# Mutating a nanobody against a Bacteroidaceae protein

The target is the large polyvalent protein associated domain-containing protein from Bacteroidaceae.

Target sequence, possibly a single domain: MKEEIITLETVKLLNAILPYRDFYQPSQSLVQKWLRETKNLHISIIRNACGYGYDICKADNGTYIADGMYKGPNDGGQWDTYEEALEAGIQEAIGLI

Starting nanobody, numbered sequentially rather than by an antibody scheme: QVQLQESGGGLVQAGGSLRLSCAASGSSISNDVLDWDRQAPGKQRELVATILSTGITAYADSVKGRFTISRDNAKNTVYLQMNSLKPEDTAVYYCNALRYLTKYEAIEYWGQGTQVTVSS

Backbone model:
Amino acid sequence: MKEEIITLETVKLLNAILPYRDFYQPSQSLVQKWLRETKNLHISIIRNACGYGYDICKADNGTYIADGMYKGPNDGGQWDTYEEALEAGIQEAIGLI
Amino acid sequence: QVQLQESGGGLVQAGGSLRLSCAASGSSISNDVLDWDRQAPGKQRELVATILSTGITAYADSVKGRFTISRDNAKNTVYLQMNSLKPEDTAVYYCNALRYLTKYEAIEYWGQGTQVTVSS
């Protein structure tokens, strides 16, 4: 099973904050892990009847930071796939650094 | 096709402020990723700030807390508010628009640059 890579838009955000990184469009899972382990940002993807949304909390204690439960393009503010919601969550998490 | 033109550069004392503008013509930049880069003499060009079409921003560590990127889609313009300027901020500042063909393919458009000089 092939992991989803981040989009060029997300690479642009990363390049602003990681001037010495050597990544070329890393996987979503690698970026998510990096955010959790080095920036204390834990991204969760939530499935409900309207689609997929995301939540961002502090990795070390679970304190709420932000969410994207109503920021998506669907009627109801969700995304159609897990990977789309995760991409948006990654983008918001990078913007919080 | 879009043309980008920077303005607002100049000479300013350390600790001062400047606001750069980048006006776009030819087509709308509302769906583009916009950034500001800078290049000091003898140095490589570096990314300073970026703003997504959604409004999410990111900044280089060297400018974080001092610079603010913003966009005004109605005026087809991107801005860089630069506060607490240091001599190290002296550079030519370029605006850039990244326009997607797909999630993994894009066209870049560059402005001609505007000089910012910060004296001590």

All structures and binding effects described here are predicted by computation, and none has been measured.

## Round 1: L52H and N96D

The starting nanobody, our first baseline, receives L52H and N96D. Its L52, in CDR2, rests against target E9, L13 and Q91, while its N96, in CDR3, only grazes target K12.

The variant ranks far lower and is dropped. It has no reliably modelled binding position. A polar ring may suit the surface around target L13 poorly, but the effect of the new aspartate cannot be separated out.

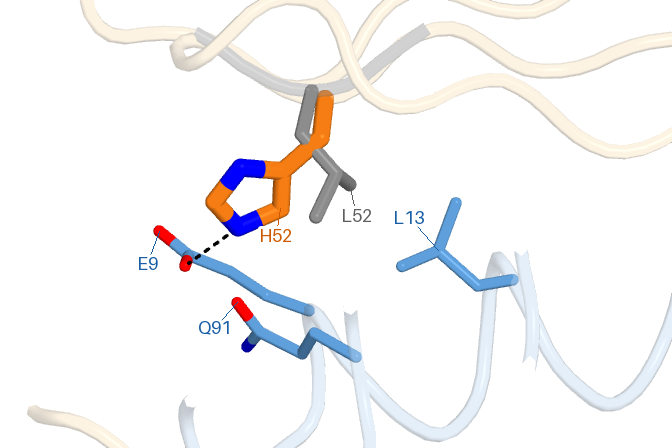
L52H is shown with the old side chain in gray, the new one in orange and target E9, L13 and Q91 in blue. In every panel, a dashed line is a polar contact in that particular model; the discussion ignores those that don't recur across predictions.

## Round 2: D35L and Y104R

D35L removes a CDR1 aspartate that forms a salt bridge with target K12. Y104R replaces a CDR3 tyrosine that hydrogen-bonds to target E4 and lies against I5 and T7.

The predicted effect is positive, and both mutations enter the baseline. L35 hardly meets target K12, but R104 hydrogen-bonds to the backbone of target I5 and I6 and leans on I5. Elsewhere, binder T50 gains a hydrogen bond to the target K12 backbone, binder A58 reaches target I17, and binder V33 leaves K12. Arginine's long reach toward backbone carbonyls may help, though neither mutation can be credited alone.

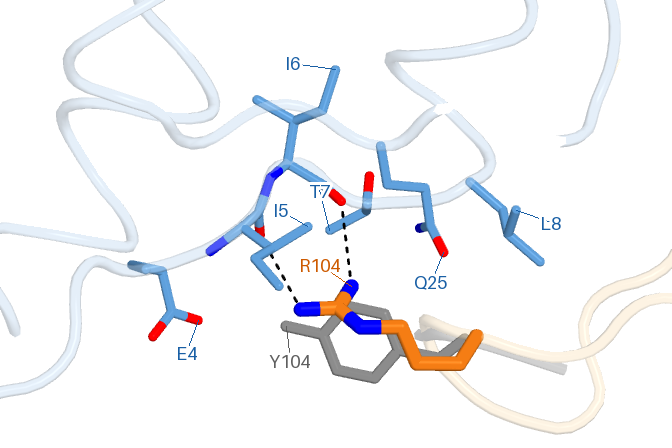
Y104R is shown beside target residues E4 through L8 and Q25.

## Round 3: A58Y

A58Y enlarges a CDR2 alanine that sits against target L13 and I17.

This design ranks far lower, so alanine stays. No dependable complex emerges, plausibly because a space that fits a methyl group cannot hold an aromatic ring.

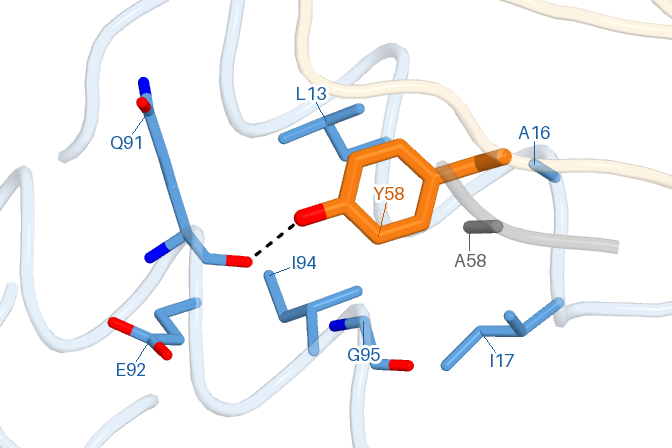
A58Y is shown with target residues including L13, A16 and I17.

## Round 4: R104L

R104L replaces the CDR3 arginine that bonds to the backbone of target I5 and I6.

The predicted effect is strongly negative, and the baseline stands. Leucine only brushes target I5 through L8 and Q25. Its side chain cannot donate hydrogen bonds, which probably costs the loop an anchor.

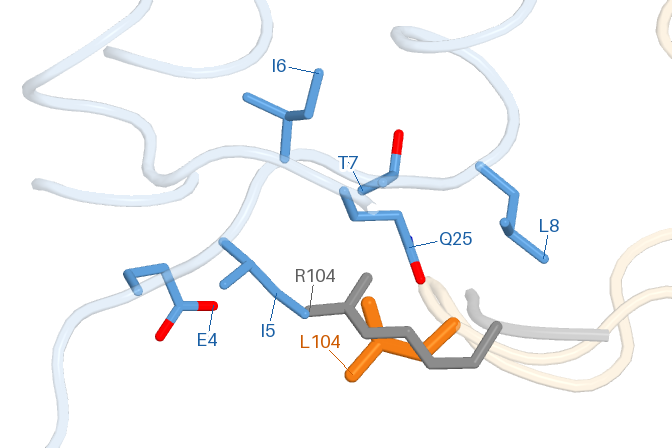
R104L appears beside target E4 through L8 and Q25.

## Round 5: T57P and K103P

T57P changes a CDR2 threonine that skims target L13 and G95. K103P changes a CDR3 lysine that lies against target T7 and shares a backbone hydrogen bond with target L8.

The pair ranks far lower and is discarded. Its placement on the target is uncertain. Proline restricts the backbone and lacks an amide hydrogen, so it could break the pairing with target L8 or distort either loop.

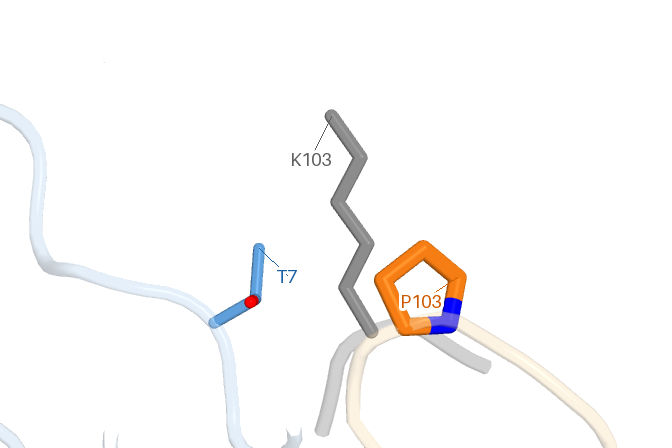
K103P is shown next to target T7.

## Round 6: T50S

T50S removes a methyl group from a CDR2 threonine that contacts target L13 and hydrogen-bonds to the K12 backbone.

The predicted effect is negative, so threonine remains. Serine keeps only faint contact with target K12, L13 and A16, although binder R104 gains a salt bridge to target E4. The methyl likely both fills space and orients the hydroxyl.

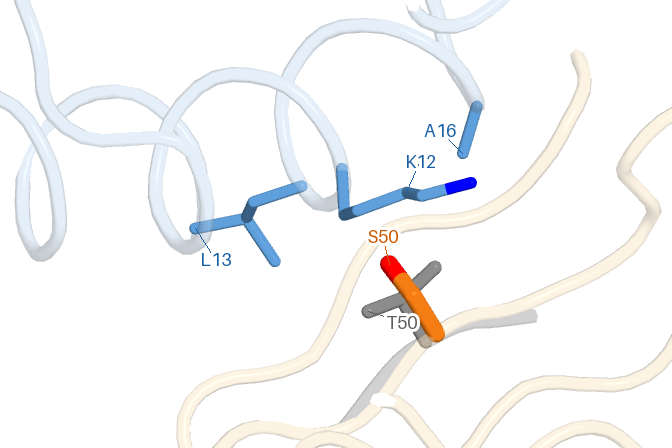
T50S is shown with target K12, L13 and A16.

## Round 7: R104V

R104V puts a short, branched side chain in place of the arginine that holds the backbone of target I5 and I6.

The variant ranks lower and is set aside. Valine settles against target Q25, and binder T50 adds packing with target K12. As with leucine, the lost hydrogen bonds are the likely cost.

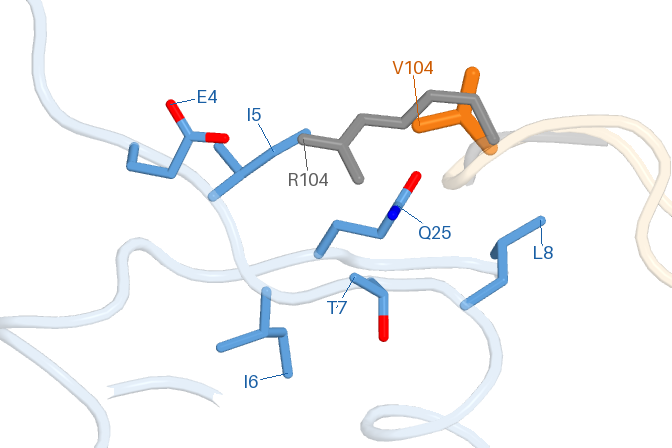
R104V is drawn with target E4 through L8 and Q25.

## Round 8: Y59E

Y59E introduces a negative charge at a CDR2 tyrosine that has only marginal contact with target A16 and I17.

Its predicted effect is negative, and tyrosine is retained. Glutamate is equally peripheral, while binder T50 gains packing with target K12 and binder R104 a salt bridge with target E4. These contacts do not explain the decline.

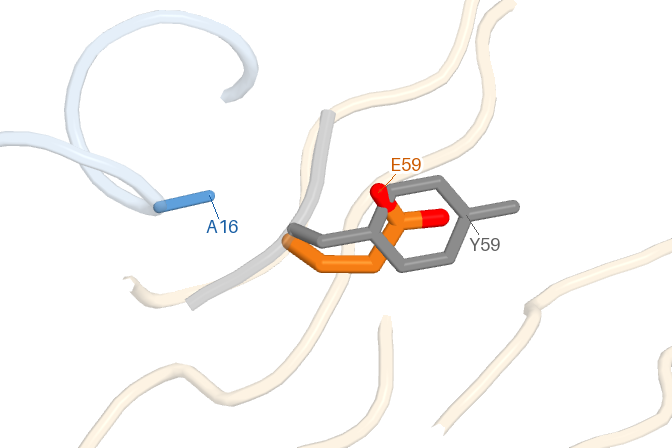
Y59E is shown near target A16.

## Round 9: L52F and T57G

Both mutations fall in CDR2. L52F enlarges the leucine lying against target E9, L13 and Q91, and T57G strips the side chain from a threonine that skirts target L13 and G95.

Together they rank far lower, and neither is kept. The model finds no convincing bound arrangement. The ring may crowd the target helices, or glycine may loosen the loop.

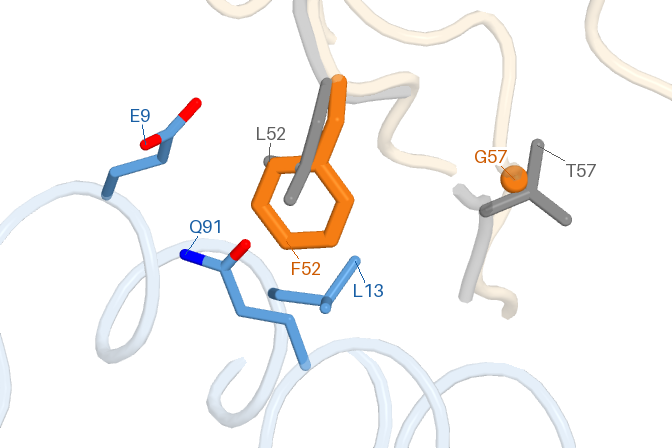
The L52F, T57G variant is laid onto the earlier design's pose beside target E9, L13 and Q91.

## Round 10: Y100L

Y100L replaces a CDR3 tyrosine that lies across target L8 and E9 and hydrogen-bonds to their backbone.

The variant ranks higher and becomes the baseline. Leucine retains packing with target E9, and binder L98 now reaches target L8. Tyrosine's hydrogen bonds disappear, as do binder I56's contact with target E92 and binder R104's bond to target I6. A smaller nonpolar side chain may let CDR3 fit the helix well enough to outweigh these losses.

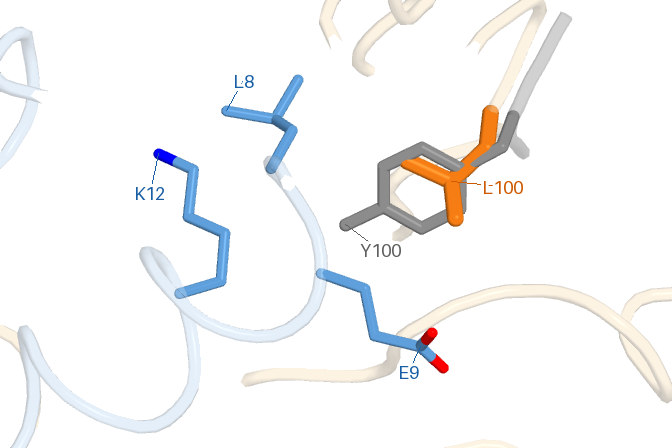
Y100L is shown with target L8, E9 and K12.

## Round 11: L52Y and T57S

L52Y places a phenol where leucine meets target E9, L13 and Q91. T57S trims the threonine that lightly touches target L13 and G95.

The predicted effect is strongly negative, leaving the baseline unchanged. No trustworthy pose results. Aromatic bulk at binder position 52 is again a suspect, but again position 57 changes with it.

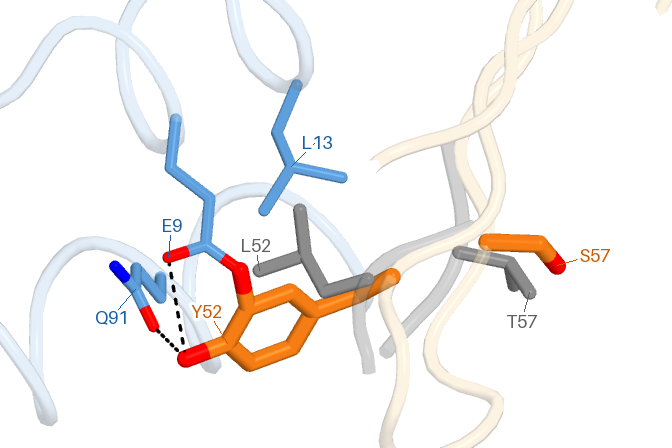
The L52Y, T57S variant is shown near target E9, L13 and Q91.

## Round 12: V33I

V33I adds a carbon to the CDR1 valine that rests on target E9.

Isoleucine ranks lower, so valine stays. The contact with E9 persists, and binder I56 regains target E92, so the contacts offer no clear cause.

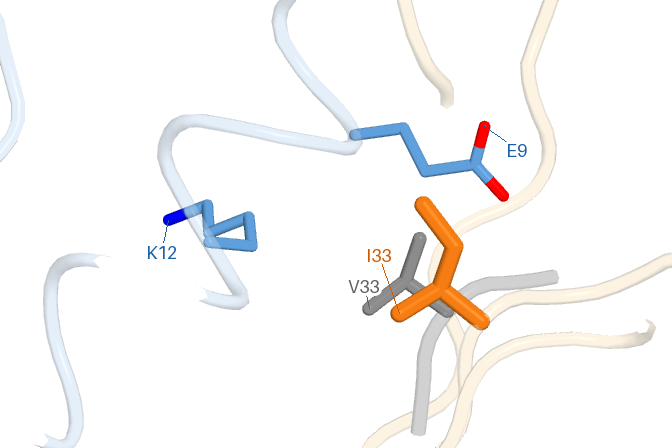
V33I appears with target E9 and K12.

## Round 13: L52K

L52K brings a positive charge to the CDR2 site facing target E9, L13 and Q91.

The mutation has a large negative predicted effect and is rejected. The nanobody cannot be placed with confidence. Although lysine could in principle pair with target E9, leucine's compact nonpolar shape probably matters more.

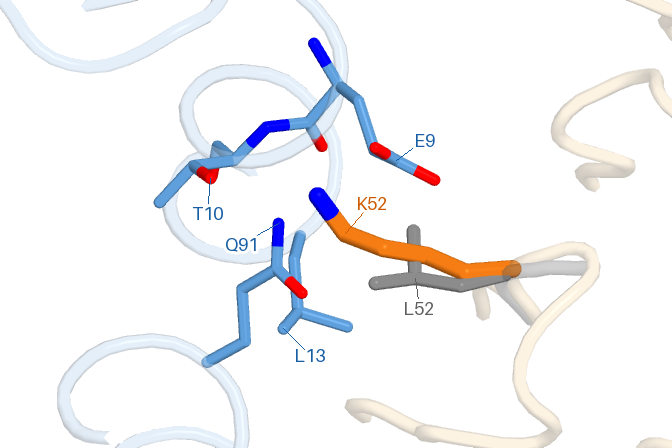
The L52K variant is laid onto the earlier design's pose beside target E9, T10, L13 and Q91.

## Round 14: A106G

A106G removes the methyl group of a CDR3 alanine that scarcely reaches target L8.

This design ranks higher and is the new baseline. Glycine makes the same glancing contact, which does not account for the gain. Extra backbone freedom may ease the loop into its bound shape.

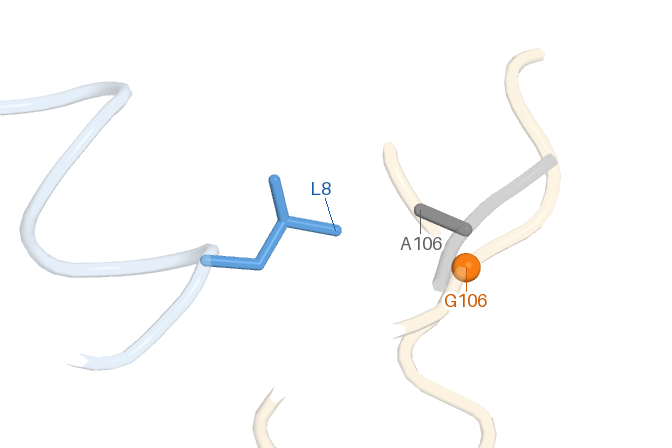
A106G is shown beside target L8.

## Round 15: L52H

L52H, now on its own, replaces the leucine nestled against target E9, L13 and Q91.

It ranks far lower, and leucine is kept. Histidine touches the same residues and even adds a hydrogen bond to target E9. That bond may fail to repay the cost of shielding a polar ring from water, suggesting that L52H also contributes to the result of round 1.

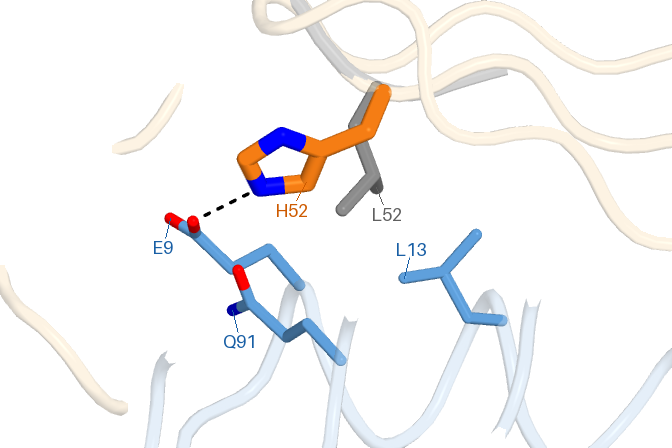
L52H is drawn with target E9, L13 and Q91.

## Round 16: L52T

L52T puts a shorter, more polar residue where leucine spans target E9, L13 and Q91.

The predicted effect is negative, and the baseline holds. Threonine still meets target E9 and L13 but loses Q91, apparently being too short to bridge the helices.

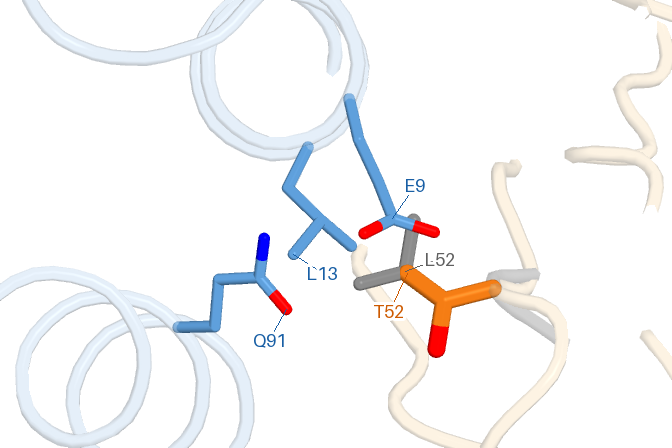
L52T is shown with target E9, L13 and Q91.

## The final design

The best design is the baseline from round 14, carrying D35L, Y100L, Y104R and A106G. It ranks far higher than the start, and its interface is predicted with confidence.

Final sequence: QVQLQESGGGLVQAGGSLRLSCAASGSSISNDVLLWDRQAPGKQRELVATILSTGITAYADSVKGRFTISRDNAKNTVYLQMNSLKPEDTAVYYCNALRLLTKREGIEYWGQGTQVTVSS

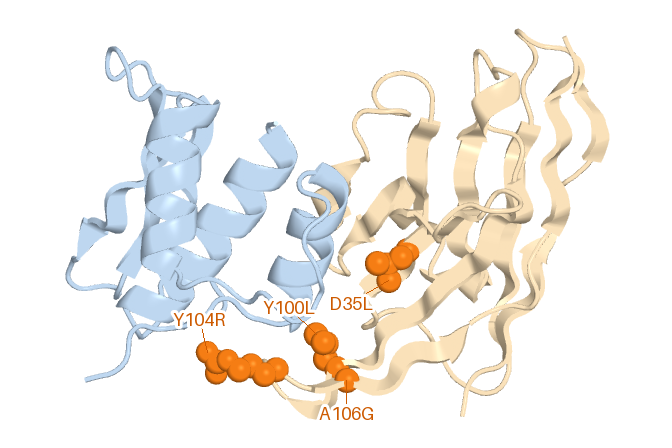
The final complex shows the target in pale blue and the binder in pale orange, with side chains that differ from the start as orange spheres.

## What this target wants from a binder

The predictions favor closely fitted, mostly nonpolar side chains around target L13. In the binder, L52 and I56 span target L13 and Q91, small A58 meets target L13 and I17, and T50 combines packing with a bond to the target K12 backbone. Leucine outranks every alternative tried at position 52, although phenylalanine and tyrosine appear only alongside another mutation.

In CDR3, the predictions favor leucines at 98 and 100 against target L8, E9 and K12, and glycine at 106. Binder K103 pairs backbones with target L8, while R104 supplies a long, positively charged hydrogen-bond donor for target E4 and the I5 backbone.

Target K12 packs against binder L35 and keeps a salt bridge with binder E108. Framework residues L47, A60 and K64 also contact the target, though their preferences are untested.

The predictions argue against polar or charged residues at binder position 52, bulk at 58, and aliphatic residues at 104. They also disfavor serine at 50, isoleucine at 33, glutamate at 59, and the proline pair at 57 and 103. Along the target's helices, fit appears to count for more than an added hydrogen bond.